Interviewer: The target is peptide deformylase from Actinomycetota.

Target sequence: MAVKKIRKIGDPVLREKCREVETIDKNVFALVEDMIDTVSDGGISGIGLAAPQIGVLKRIIIVYLDEKFETFINPEIKILDNEMLEDEEGCLSVYSIKTSVKRPRKIKLSAKNLKGDEVELEAEEMLARIFMHEIDHLNGMLFIDHLNPKARKDFLSKLNREINL

Starting binder: MFEELLSMSEEDQVKAAKEIIKKALKNNPDADLKKYIFIQVYDANAADEEDPEEKKEMDSLAEKLYNKGLKEYEEEYEQ

The two are predicted to dock like this:
């Protein structure tokens, strides 16, 4: 039950591939509680979080669904409709600065929940985007990795100016 | 320290690269250290990897920081 520091772009933990969770134990429950506390802290607002964003290299994400955060362990996706939709994305690890990102329209998510039960769901548009964004973190990817070179350059230049060091 | 790298002297950039290496190895003993340094250099300089001149400059800088940072890391651990 603790608010953790959100790791920011530049931290190598955000570029590592996360390991699968083999046993859902008290450490996993404590980690999920920390993730929820962190994203729910009064000054931090987000609809999803991945474990590496608080420094833990486990394949665990949380996503705000039906007025609460749901936990997805070892999540996998299958693209059901690869029509590319362009919409804005922001990330706590990239200082919540937004840009447009293209992603597939519809996916099927497979994971385990905290009880260890297999769960499957289909997600479209915004929800699909959220799952793909969070699962990217588990593979060491940030949303800027989906930008073409010019868009990436423009975004990173903007980011550098806005964080003012 | 992404932002701090942009404002640092070369000496301080090398120290930052060493710290990145240290963190990466703590997370994963088999980490691709060169890859992480290259990613950091490109991101910190908002560099376009498809622009040949920027690529040449960034690869040169990243290679230097990787080699010197690794050397400093290894010297710290000689004892």

Designer: All structures and binding effects here are computed rather than measured, and may be mistaken.

Interviewer: What does the first trial, D to E at position 43, do?

Designer: It ranks better and becomes the working design. In the binder's second helix, D43 forms salt bridges with target R15 and R152. E43 keeps only the R15 bridge but adds packing against target I9. The extra reach may outweigh both the lost bridge and a close approach to the target's like-charged D145.

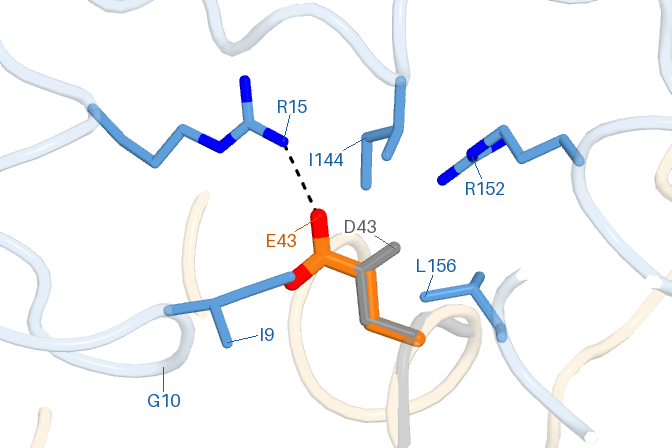
D to E at position 43 near target I9, R15 and R152, with the old side chain gray, the new one orange and target residues blue. These views use one predicted model apiece and draw its polar contacts as dashes; some don't hold up in repeat predictions, and the text doesn't count them.

Interviewer: What about E to H at position 3 with Q to W at position 40?

Designer: The pair is predicted to bind more tightly, so both stay. In the binder's opening loop, E3 only rests against target N164, whereas H3 hydrogen-bonds to it and touches target N160. In the second helix, W40 gives up the glutamine's hydrogen bond to the target's G10 backbone and finds no stable partner. Neither substitution can be credited separately.

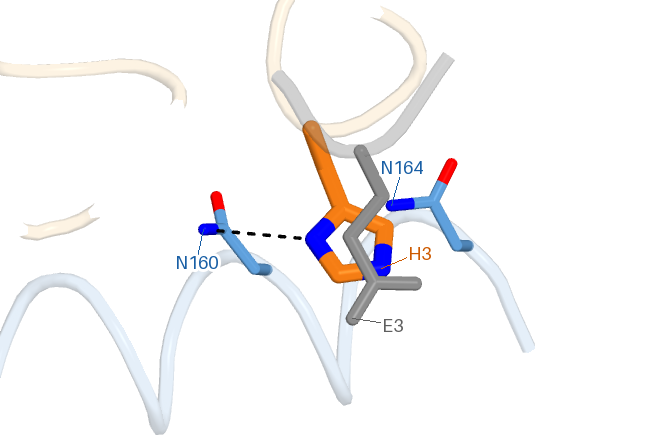
E to H at position 3, with target N160 and N164.

Interviewer: And H to S at position 3?

Designer: The ranking hardly moves, and H3 remains. Serine trades the contacts with target N160 and N164 for one with I163, while binder L6 picks up N160. The histidine's hydrogen bond appears dispensable.

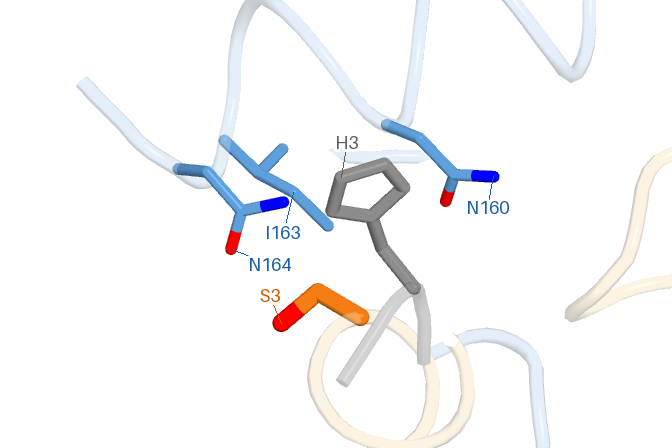
H to S at position 3, with target N160, I163 and N164.

Interviewer: Next come I to N at position 20, K to T at position 35 and D to Y at position 48.

Designer: That trial ranks far worse and is dropped. Binder I20, in the first helix, lies against target P12, while K35 and D48 only graze target R15 and P149. The variant has no reliable placement on the target. Making a hydrophobic contact polar could be the cause, but any of the three might be responsible.

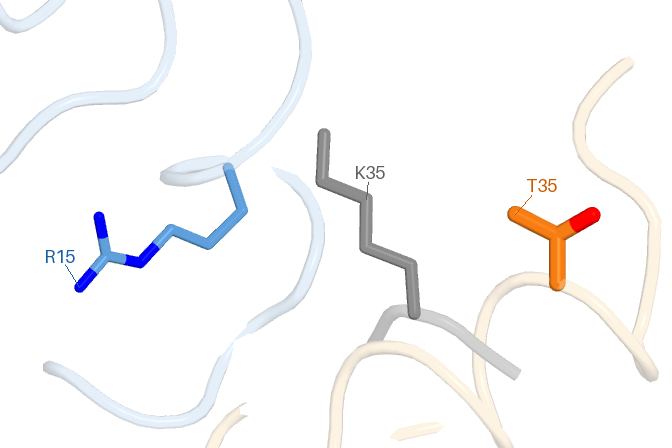
K to T at position 35, overlaid on the earlier pose near target R15.

Interviewer: How about F to P at position 2, N to D at position 27 and A to N at position 44?

Designer: Predicted binding is much weaker, so none is kept. Binder F2 nestles among target I9, L156, L159, N160 and I163, but proline reaches only N160. Binder D27 still touches target V13 and gains a salt bridge to R7, though close to the negative D11. Binder N44 loses the alanine's backbone hydrogen bond to target N160. Lost hydrophobic packing and charge repulsion are both plausible costs.

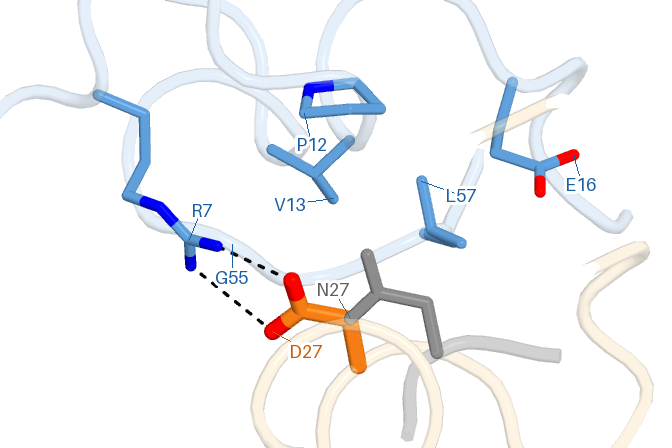
N to D at position 27, with target R7, P12 and V13.

Interviewer: What happens with Y to H at position 36?

Designer: It ranks far better and joins the working design. Both rings, on the binder's second helix, lie against target P12, R15 and E16 and hydrogen-bond to E16. Binder N28 also regains a hydrogen bond to E16. The smaller ring may let the two settle there together, though such similar contacts hardly explain so large a gain.

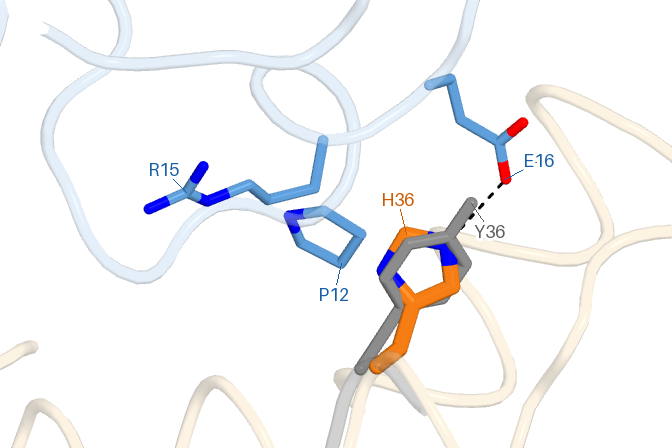
Y to H at position 36, with target P12, R15 and E16.

Interviewer: And I to V at position 39?

Designer: The design ranks far worse, so I39 stays. Isoleucine leans on target R15 from the second helix, and with valine no dependable complex emerges. Valine is just one carbon smaller, which suggests that this spot needs closely fitted packing.

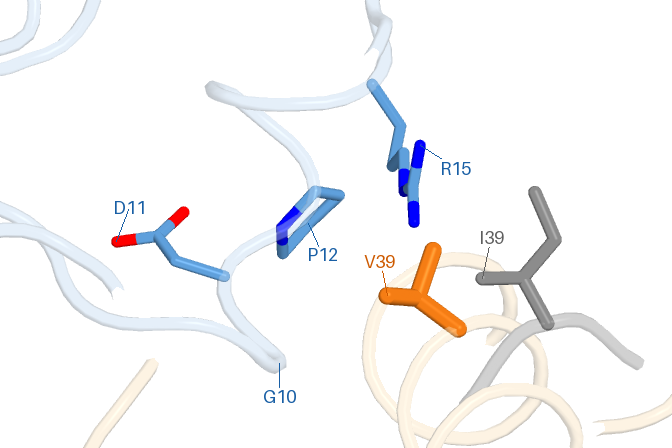
I to V at position 39, overlaid on the earlier pose near target P12 and R15.

Interviewer: Now take K to M at position 23, N to A at position 27 and K to R at position 35.

Designer: Together they are predicted to bind more tightly, and all carry forward. On the binder's first helix, M23 covers target D11 as well as the P12 that lysine touches. A27 keeps target V13 but gives up L57 and R19. On the second helix, R35 hydrogen-bonds to the target's R15 backbone, where lysine has no lasting contact. Nonpolar side chains plausibly suit P12 and V13, but the credit can't be divided.

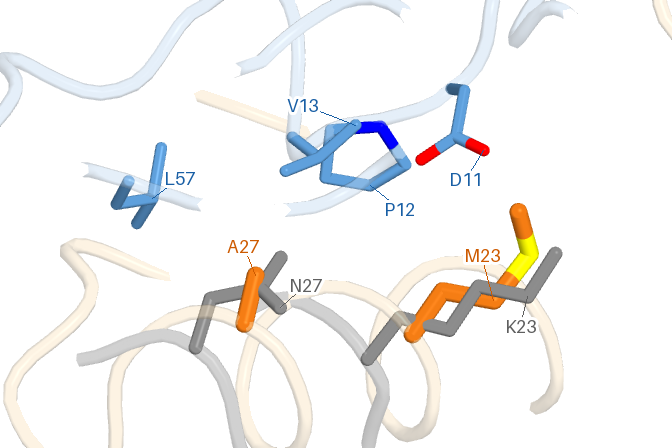
K to M at position 23 and N to A at position 27, with target D11, P12, V13 and L57.

Interviewer: What does W to N at position 40 bring?

Designer: It ranks about level, and W40 is retained. Asparagine restores a hydrogen bond to the target's G10 backbone, while binder F2 loses target I9. Either these offset each other or position 40 matters little.

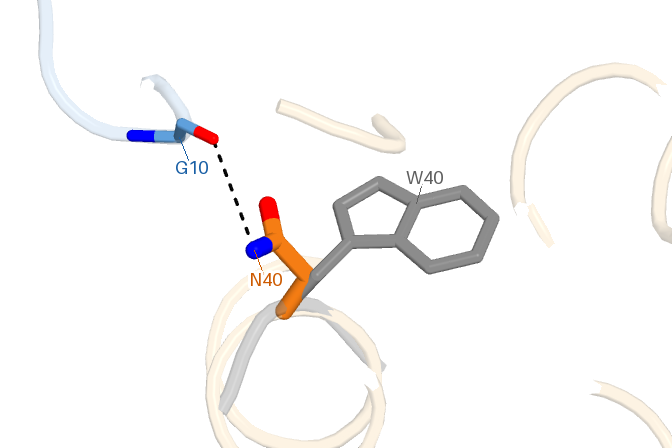
W to N at position 40, with target G10.

Interviewer: And V to I at position 14?

Designer: Predicted binding is essentially unchanged, so the binder keeps V14. Neither side chain at this first-helix position steadily touches the target.

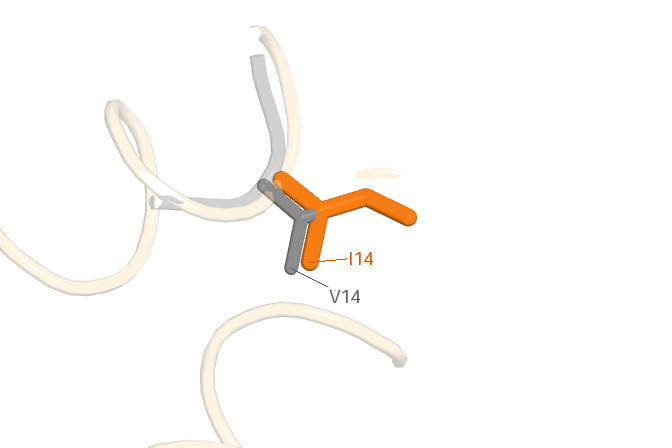
V to I at position 14, with no target residue close enough to draw.

Interviewer: What of M to P at position 1, A to F at position 44 and N to T at position 45?

Designer: This combination ranks better and becomes the working design. At the end of the binder's second helix, F44 exchanges a backbone hydrogen bond to target N160 for packing on I9 and G10. Position 1 stays out of contact, and position 45 still only brushes target N160. The aromatic ring is the likeliest contributor, though it isn't tested alone.

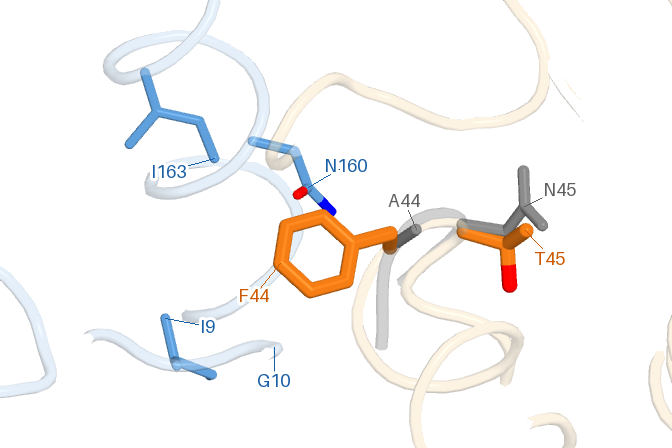
A to F at position 44 and N to T at position 45, with target I9, G10, N160 and I163.

Interviewer: How does A to K at position 24 fare?

Designer: It ranks far worse and is discarded. Binder A24 sits against target P12, and the lysine variant can't be placed with confidence. There is probably no room for a long, charged side chain.

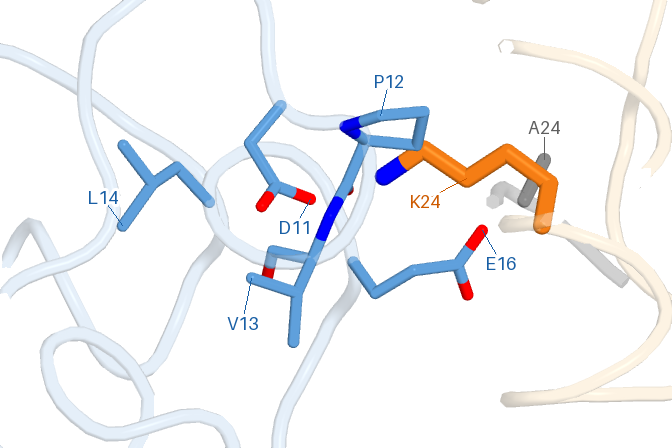
A to K at position 24, overlaid on the earlier pose near target D11, P12 and V13.

Interviewer: And F to L at position 2 with E to L at position 43?

Designer: Much weaker binding is predicted, so both are rejected. Binder F2 now touches target G10, while E43 contacts target I9, R15 and N160. With the leucines, the binding arrangement is uncertain. Leucine can't form the R15 salt bridge, a likely cost, but losing the phenylalanine may matter too.

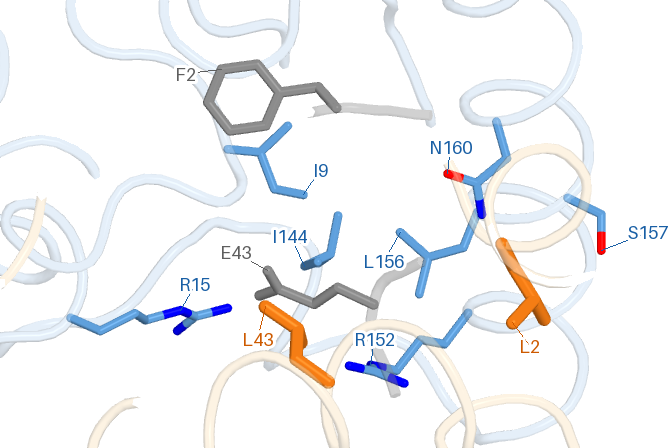
F to L at position 2 and E to L at position 43, overlaid on the earlier pose near target I9, R15 and N160.

Interviewer: What about R to Y at position 35?

Designer: That ranks far worse, and R35 stays. Its hydrogen bond to the target's R15 backbone gives way to no credible docking at all. Since lysine is tolerated without that bond, a flexible, positive side chain may be what counts.

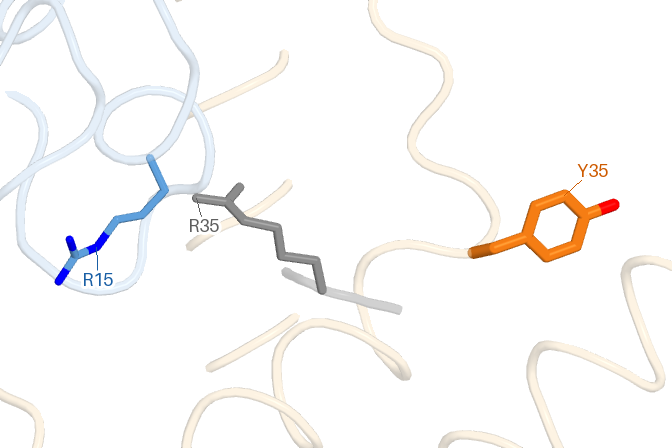
R to Y at position 35, overlaid on the earlier pose near target R15.

Interviewer: And T to V at position 45?

Designer: It ranks worse, so T45 remains. Valine loses the faint contact with target N160. Binder E43 and A46 also lose backbone hydrogen bonds to target N160 and K153, and F44 slips off target I9. The threonine's hydroxyl may help position this helix end.

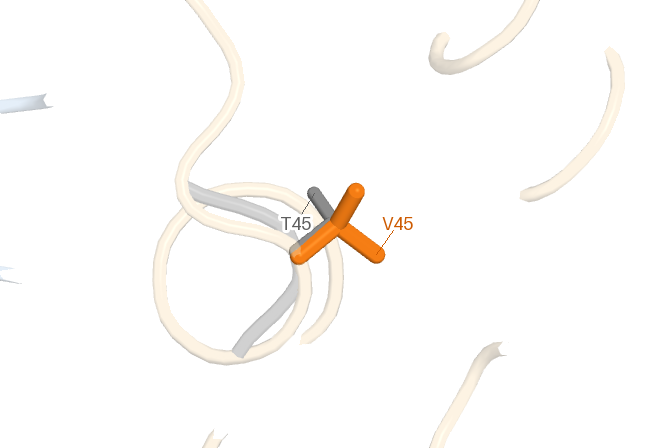
T to V at position 45, with no target residue close enough to draw.

Interviewer: Which design is best overall?

Designer: The one from trial 11, which ranks far better than the start and has a confidently predicted interface.

Final binder: PFHELLSMSEEDQVKAAKEIIKMALKANPDADLKRHIFIWVYEFTAADEEDPEEKKEMDSLAEKLYNKGLKEYEEEYEQ

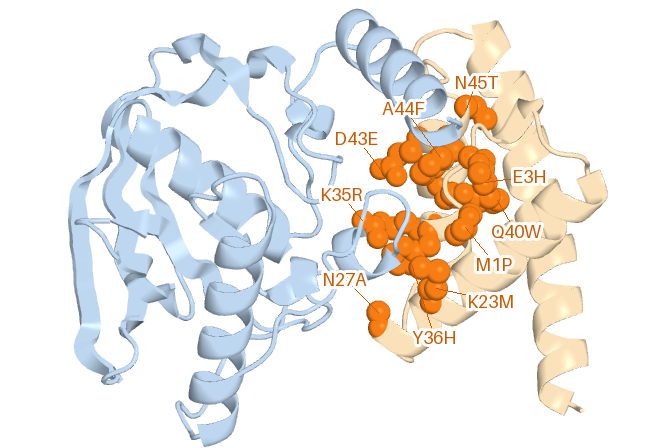
The final complex, with the target pale blue, the binder pale orange and side chains that differ from the start as orange spheres.

Interviewer: So what does this target want from a binder?

Designer: The predictions favor close packing along target I9 to E16. Against P12 and V13, that means a small residue at binder position 24, and probably nonpolar ones at 23 and 27. Around target R15 and E16, they favor arginine at binder position 35, histidine at 36, isoleucine at 39 and glutamate at 43, with N28 also bonding to E16. Phenylalanines at binder positions 2 and 44 appear to suit the target's I9 and G10 patch, while binder A46 and E54 hold target K153.

Binder positions 3, 14 and 40 tolerate the alternatives tried. The predictions argue against lysine at 24, tyrosine at 35, a shorter side chain at 39, valine at 45 and, less certainly, removing the negative charge at 43.